The binder covers a patch of helices and glycine-containing loops, with both charged and nonpolar side chains, on a helicase ATP-binding domain-containing protein from Eumetazoa.

Target sequence: MWPTVLSGFDVIGIAQTGTGKTLSFLLPIFVHLDNQPIPSSQRKGPGCLILSPTRELALQIHSEVKKYRYKKMKSVCLYGGGDRKMQVDSVLEGVDIIIATPGRLNDLVCDNVVKLKTITFVVLDEADRMLDMGFEPQIKIVLNSVRPDRQTVMTSATWPQGVRRMAESYTKDPFLIVIGSLDLTACSTVTQVVEVIRDEEKQTRVTI

Starting nanobody: EVQLVESGGGLVQAGGSLRLSCVASGISFDNRFTAWYRQPPGNERDWVATIFGEQTYYADSVKGRFTVSRDNAKNTLYLQMNSLEPEDTATYYCWDSDEEIWGQGTLVTVSS

This is the structural model for those sequences.
Amino acid sequence: MWPTVLSGFDVIGIAQTGTGKTLSFLLPIFVHLDNQPIPSSQRKGPGCLILSPTRELALQIHSEVKKYRYKKMKSVCLYGGGDRKMQVDSVLEGVDIIIATPGRLNDLVCDNVVKLKTITFVVLDEADRMLDMGFEPQIKIVLNSVRPDRQTVMTSATWPQGVRRMAESYTKDPFLIVIGSLDLTACSTVTQVVEVIRDEEKQTRVTI
Amino acid sequence: EVQLVESGGGLVQAGGSLRLSCVASGISFDNRFTAWYRQPPGNERDWVATIFGEQTYYADSVKGRFTVSRDNAKNTLYLQMNSLEPEDTATYYCWDSDEEIWGQGTLVTVSS
């Protein structure tokens, strides 16, 4: 996953999920933001958006982002059931990376608190779970507001037809990376490098 | 304090109809994604339907049979369920996407 993401391509990662899958896209995000033509200190808004299906997973991703303490990059976690005012205040102070659940993100976009036009890197984490939870309408609204020349990374544990449609709708010529067995017959827009590693007992390594 | 309360569940024969209600307090359903889910006995929760503004979205299994709607004056979300099948037997939950909270559920049993 790292070499293809670091090269600036859209990537779809299919693997049983865990902290290893989270780590596989975090370092590329920091490198991507460092390599933008406009430096992070001069960007007027966030550079990266990570969408997650639940507040618990979003908080877990945010904890991992904070562990890196990468330069002076600032991050925020936006989720329902938390202190909305604190989340608003954190965004207004300025952030580089937003980790969010779809509902709270749409709330703050509609209120003009979060502006998406500076986003150049998007992660759709656990896409199969977001579809099972009925979040595609929320995701569509958000991604229609993000610039189309963005880099998109999509992760999923499974590859059902709904996830394939998301990949076709929201990625451009993506590389598909698979850990384990997968039927690749249904996605017509994938420019592929396939790397298949069986992990029959646990989620201990994600190889790119 | 945010609370969602579902009602309208019960026992119904196959082919019958029910209307479920979800009353919200502490939030307004206006301008947010709100949804119905269901949990069949011994299974995981499944998405059923979502409403945002005037837009409605349905799982394939319920399209054409179920209708989600909202009454903003009563702060109430509805699910009209027609042509009920035994496979529709589940506890039905109301869900608000902004606060990510669930109601306590209302049981629907569809007998053959």

Nothing here is measured: all structures and binding effects are computed predictions. Numbering is sequential along each chain, not by antibody convention, and residues are the binder's unless marked as the target's. Each variant is built on the best design so far, called the reference.

## Variant 1

Problem: How would Phe33Leu, Tyr57Trp and Glu100Asp change the interaction with the target?

Solution: They are predicted to weaken it greatly. In the starting design, Phe33 and Tyr57 meet target Pro137, while Glu100 forms a salt bridge with target Arg55. The variant cannot be placed reliably, leaving the cause unclear.

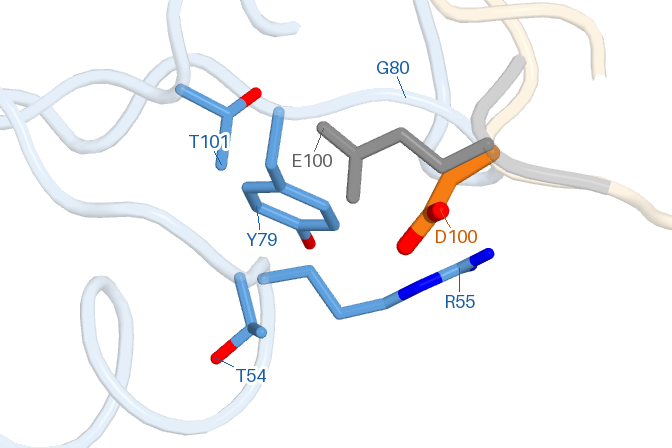
Glu100Asp overlaid on the reference pose (old side chain gray, new orange), with target Arg55, Gly80 and Thr101 in blue. These views use one predicted model apiece and draw its polar contacts as dashes; the text goes by what most predictions agree on, which may be fewer bonds.

## Variant 2

Problem: Would Tyr57Trp, Glu99Asp and Glu100Asp compromise the binder's hold?

Solution: Yes, severely, according to the prediction. The reference's CDR3 glutamates pair with target Arg104 and Arg55. Aspartate keeps their charge with less reach, but no dependable pose shows whether that matters.

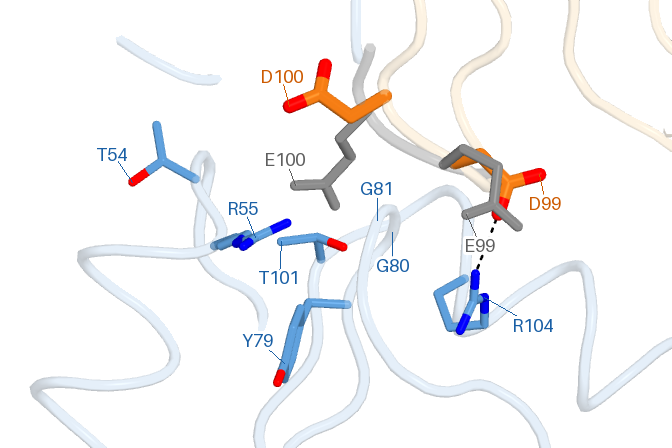
Glu99Asp and Glu100Asp with target Arg55, Gly81 and Arg104.

## Variant 3

Problem: Is binding worse or better with Phe33Arg, Tyr57Trp and Asp98Val?

Solution: Predicted binding is much worse. Phe33 normally lies against target Pro137 and Ile141, where a charged arginine may be unwelcome, though the new placement is uncertain.

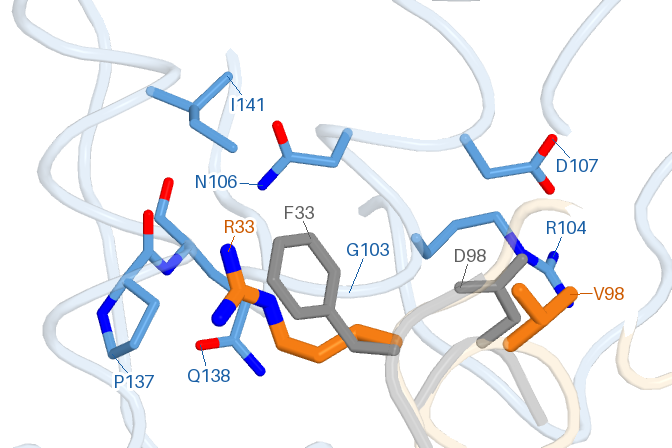
Phe33Arg and Asp98Val overlaid on the reference pose, with target Asp107, Pro137 and Ile141.

## Variant 4

Problem: Do Trp95Tyr, Asp98Glu and Glu100Lys hurt binding?

Solution: Yes, a large loss is predicted. Lysine reverses the charge facing target Arg55, and tyrosine offers target Phe135 a smaller ring. Either could contribute, but no convincing complex emerges.

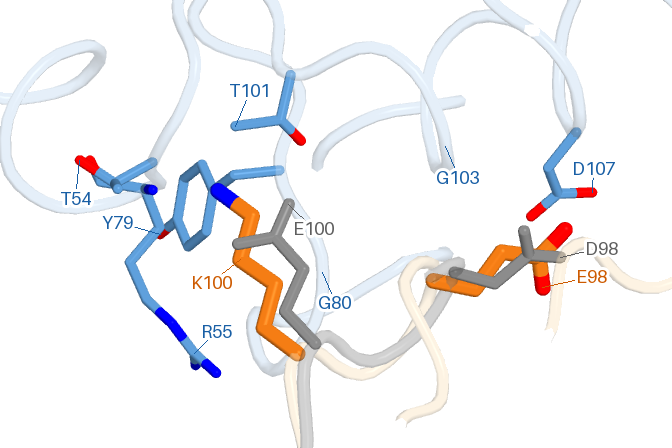
Glu100Lys and Asp98Glu overlaid on the reference pose, with target Arg55 and Asp107.

## Variant 5

Problem: Do Gly53Arg, Tyr57Trp and Asp98Phe compromise binding relative to the reference?

Solution: No, they bring a large predicted improvement, and this becomes the reference. Asp98 sits near target Asp107, another acid. Phe98 instead rests against target Asp107 and Arg84, keeping the backbone hydrogen bond to target Arg104. Trading repulsion for packing plausibly helps, though it is not tested alone.

Trp57 still covers target Pro137, and Arg53 grazes target Cys110. Elsewhere, Thr50 gains contact with target Pro137 and Phe52 with target Cys110, while Glu100 loses its salt bridge.

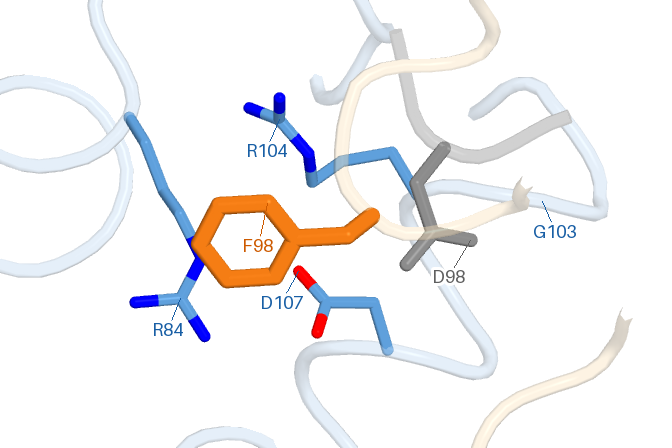
Asp98Phe with target Arg84, Arg104 and Asp107.

## Variant 6

Problem: How does the Asn31Lys, Glu99Asp and Glu100Asp variant stack up against the reference?

Solution: It is ahead in predicted binding, and all three mutations carry forward. Asp99 keeps the salt bridge to target Arg104, Asp100 loses hydrogen bonds but stays against target Gly80, and Lys31 has no lasting contact. These contacts do not explain the gain. Both aspartates also appear in variant 2, so their effect may depend on the surrounding sequence.

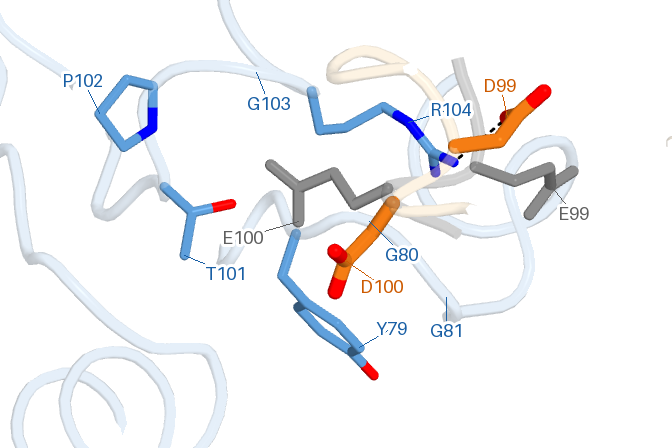
Glu99Asp and Glu100Asp with target Gly80, Gly81 and Arg104.

## Variant 7

Problem: How would Phe33Leu, Thr34Leu and Asp99Glu change the interaction?

Solution: They are predicted to strengthen it, making this the reference. Leu33 keeps target Gln138 but gives up target Asn106, Pro137 and Ile141. Leu34 makes no consistent contact, and Glu99 bonds to target Gly81 and Arg104 as aspartate does. The contacts offer no clear reason for the improvement.

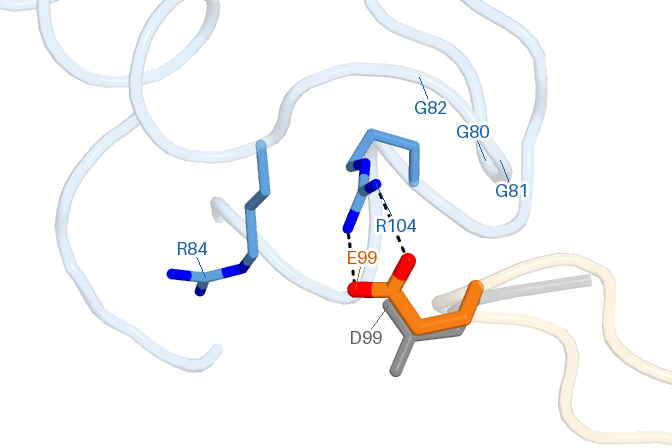
Asp99Glu with target Gly81, Arg84 and Arg104.

## Variant 8

Problem: Would Lys31Arg, Arg53Tyr and Ser97Lys loosen the binder's hold?

Solution: Yes, the modelled hold is far weaker, with no trustworthy pose. Ser97 skims target Gly103, Arg104 and Gln138, so a long, positive lysine might crowd the site or repel the arginine.

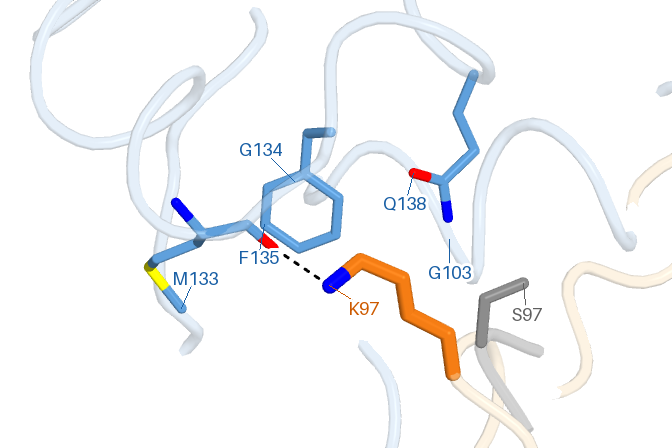
Ser97Lys with target Gly103, Phe135 and Gln138.

## Variant 9

Problem: Is binding worse or better with Leu33Ile, Trp57Phe and Phe98Ile?

Solution: It is predicted to be far worse. Trp57 spans target Pro137 and Ile141, and Phe98 covers target Asn106 and Asp107. Smaller replacements may fit these surfaces poorly, although their contacts remain unresolved.

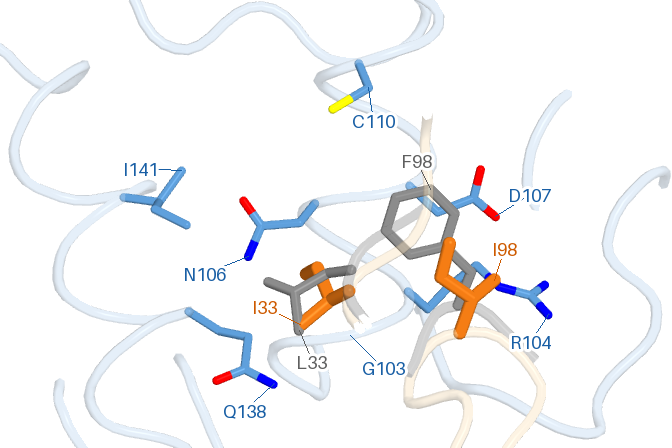
Phe98Ile and Leu33Ile with target Asn106, Asp107 and Gln138.

## Variant 10

Problem: Do Leu33Phe, Phe52Leu and Phe98Asn hurt binding?

Solution: Yes, computed binding falls sharply. Phe52 lies against target Cys110 and Ile141, whereas Leu52 only brushes the latter, which Trp57 no longer reaches. Lost nonpolar packing may outweigh Phe33's broader contacts and Asn98's new hydrogen bond to target Asp107.

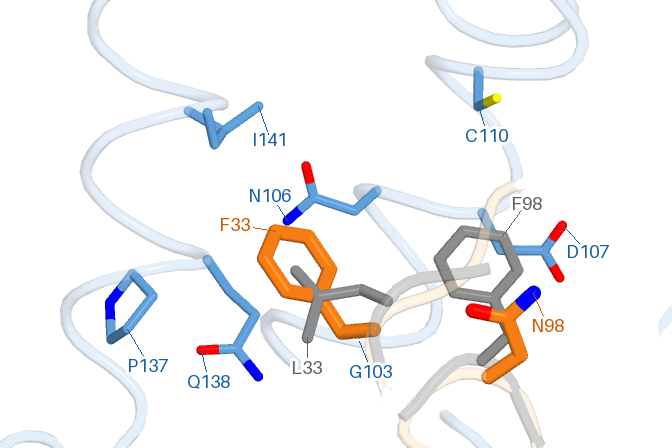
Phe98Asn and Leu33Phe with target Asp107, Gln138 and Ile141.

## Variant 11

Problem: Do Leu33Thr, Trp57Met and Trp95Tyr compromise binding relative to the reference?

Solution: Yes, by a wide predicted margin. Thr33 still meets target Gln138 and Tyr95 target Phe135, but Met57 keeps only target Pro137, losing target Ile141. A flexible chain may be a poor substitute for tryptophan's broad ring.

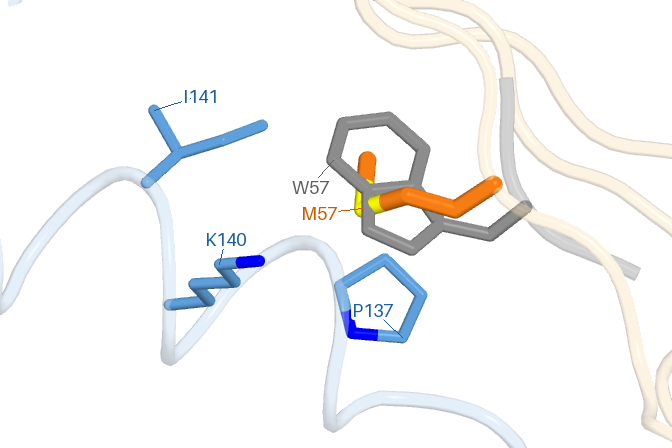
Trp57Met with target Pro137, Lys140 and Ile141.

## Variant 12

Problem: How does the Lys31Tyr, Thr50Ile and Asp100Gly variant compare with the reference?

Solution: It is far behind in predicted binding. Thr50 sits against target Pro137 and Asp100 against target Gly80. Isoleucine adds bulk and glycine adds flexibility, but without a reliable complex neither can be blamed.

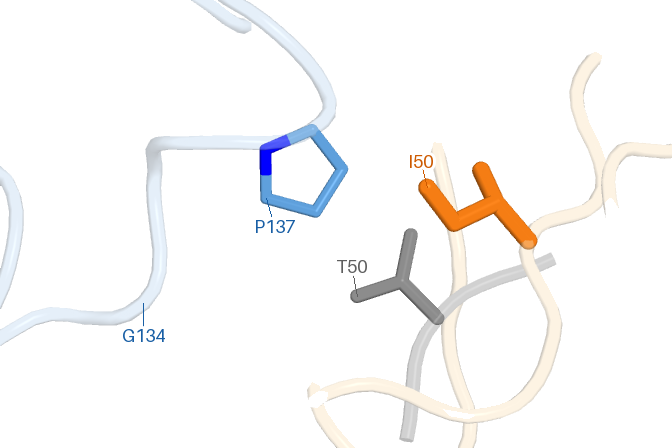
Thr50Ile with target Gly134 and Pro137.

## Variant 13

Problem: How would Phe52His, Arg53Gly and Ser97Gly change the interaction?

Solution: They are expected to weaken it greatly. The more polar His52 meets target Asn106 in place of target Cys110 and Ile141, and Gly53 makes no lasting contact. Thr50 also loses target Pro137 and Trp57 target Ile141, suggesting that CDR2's packing loosens as a whole.

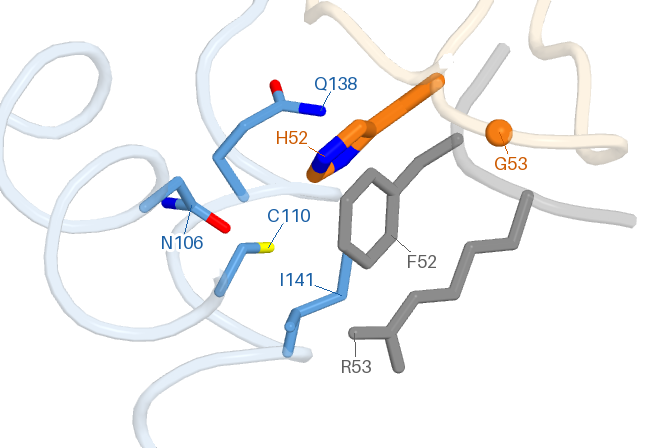
Phe52His and Arg53Gly with target Asn106, Cys110 and Ile141.

## Variant 14

Problem: Would Leu33Phe, Phe52Tyr and Glu99Asp compromise the binder's hold?

Solution: Yes, the predicted hold weakens. Tyr52 retains target Ile141 but loses target Cys110, perhaps because its hydroxyl fits poorly. Phe33 regains its wider contacts and Asp99 keeps glutamate's partners, yet either reversion could also contribute.

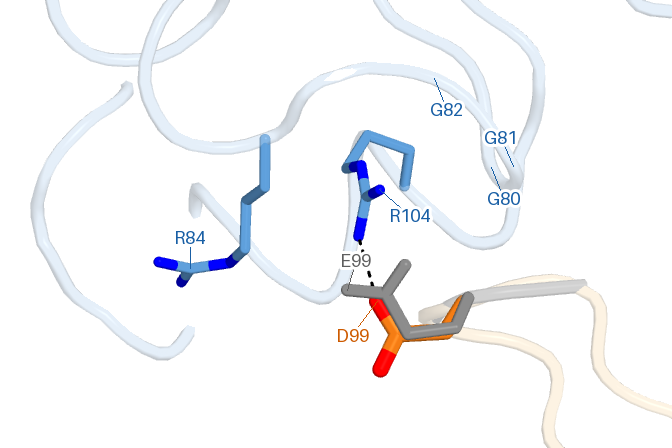
Glu99Asp with target Gly81, Arg84 and Arg104.

## Variant 15

Problem: Is binding worse or better with Leu33Phe, Trp57Tyr and Phe98Tyr?

Solution: Modelled binding is much worse. Phe33 touches more surface and Tyr98 adds target Gly103, but Tyr57 misses target Ile141 and Thr50 leaves target Pro137. Packing along that helix may matter more than the added contacts.

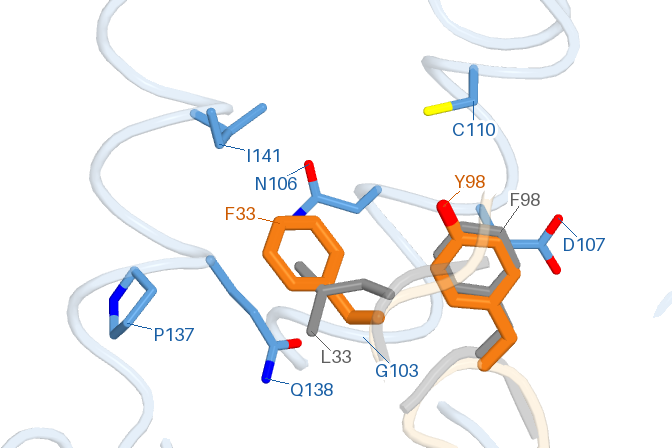
Phe98Tyr and Leu33Phe with target Gly103, Asp107 and Gln138.

## Variant 16

Problem: Do Leu33Phe, Phe98Lys and Asp100Glu hurt binding?

Solution: Yes, the predicted loss is large. Lys98 gains a salt bridge to target Asp107, Glu100 hydrogen-bonds to target Gly80 and Thr101, and Phe33 widens its contacts. However, lysine brings positive charge near target Arg84, and Trp57 loses target Ile141. These costs may exceed the gains.

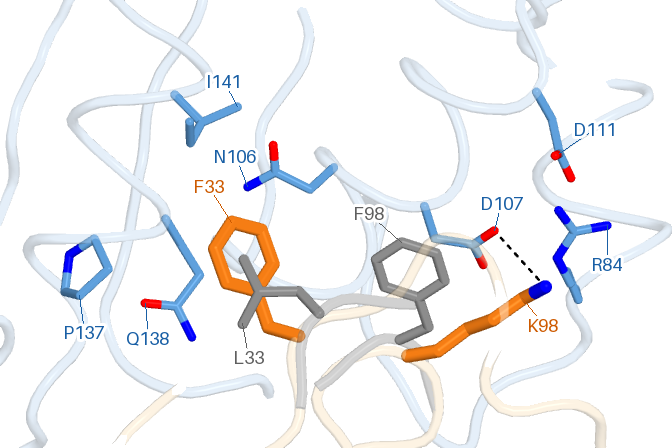
Phe98Lys and Leu33Phe with target Arg84, Asp107 and Ile141.

## Variant 17

Problem: Do Leu33Phe, Gln55Gly and Glu99Asp compromise binding relative to the reference?

Solution: Yes, predicted binding drops steeply. Phe33 broadens its contacts, Asp99 keeps the same partners, and position 55 has no stable contact either way. The contacts leave this loss unexplained.

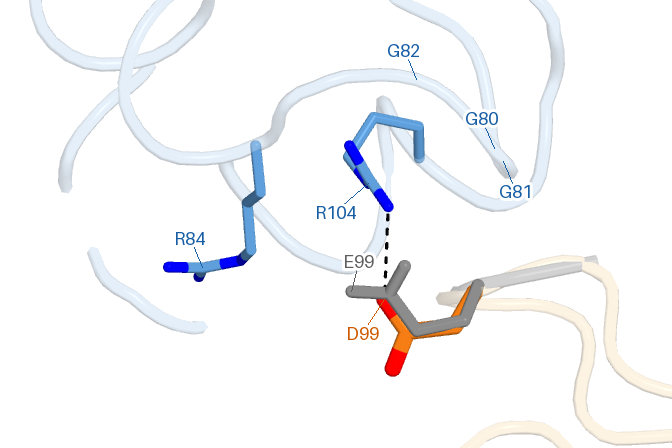
Glu99Asp with target Gly80, Gly81 and Arg104.

## What the target wants

The best design overall is variant 7: EVQLVESGGGLVQAGGSLRLSCVASGISFDKRLLAWYRQPPGNERDWVATIFREQTWYADSVKGRFTVSRDNAKNTLYLQMNSLEPEDTATYYCWDSFEDIWGQGTLVTVSS

It carries Asn31Lys, Phe33Leu, Thr34Leu, Gly53Arg, Tyr57Trp, Asp98Phe and Glu100Asp. Its interface is confidently modelled, and its predicted binding is far better than the starting design's.

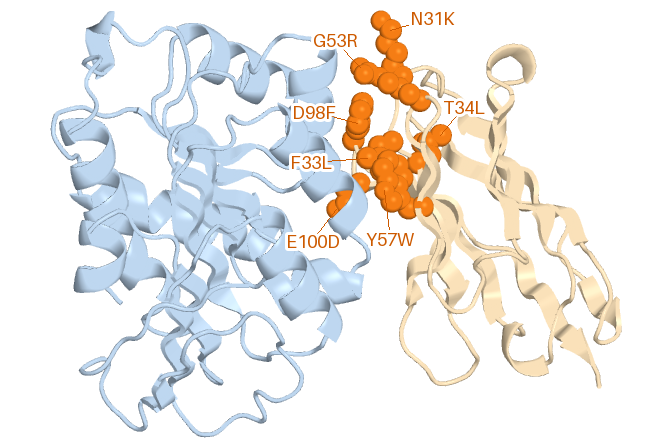
The final complex, with the target pale blue, the binder pale orange and side chains that differ from the start as orange spheres.

Because mutations come in groups, preferences at single positions are inferences. The predictions favor broad aromatic packing: Phe52 on target Cys110 and Ile141, Trp57 across target Pro137 and Ile141, Trp95 on target Phe135, and uncharged Phe98 over target Asn106 and Asp107. Tyr37, Trp47 and Thr50 support this along target Met133, Gly134 and Pro137.

In CDR3, they favor an acid at 99, preferably glutamate, to pair with target Arg104, and Asp100 beside target Gly80. At 33 they lean toward leucine, although phenylalanine touches more of the target. They argue against smaller or more polar side chains at 52 and 57, a charge at 98, and trading aromatic packing for extra hydrogen bonds or salt bridges.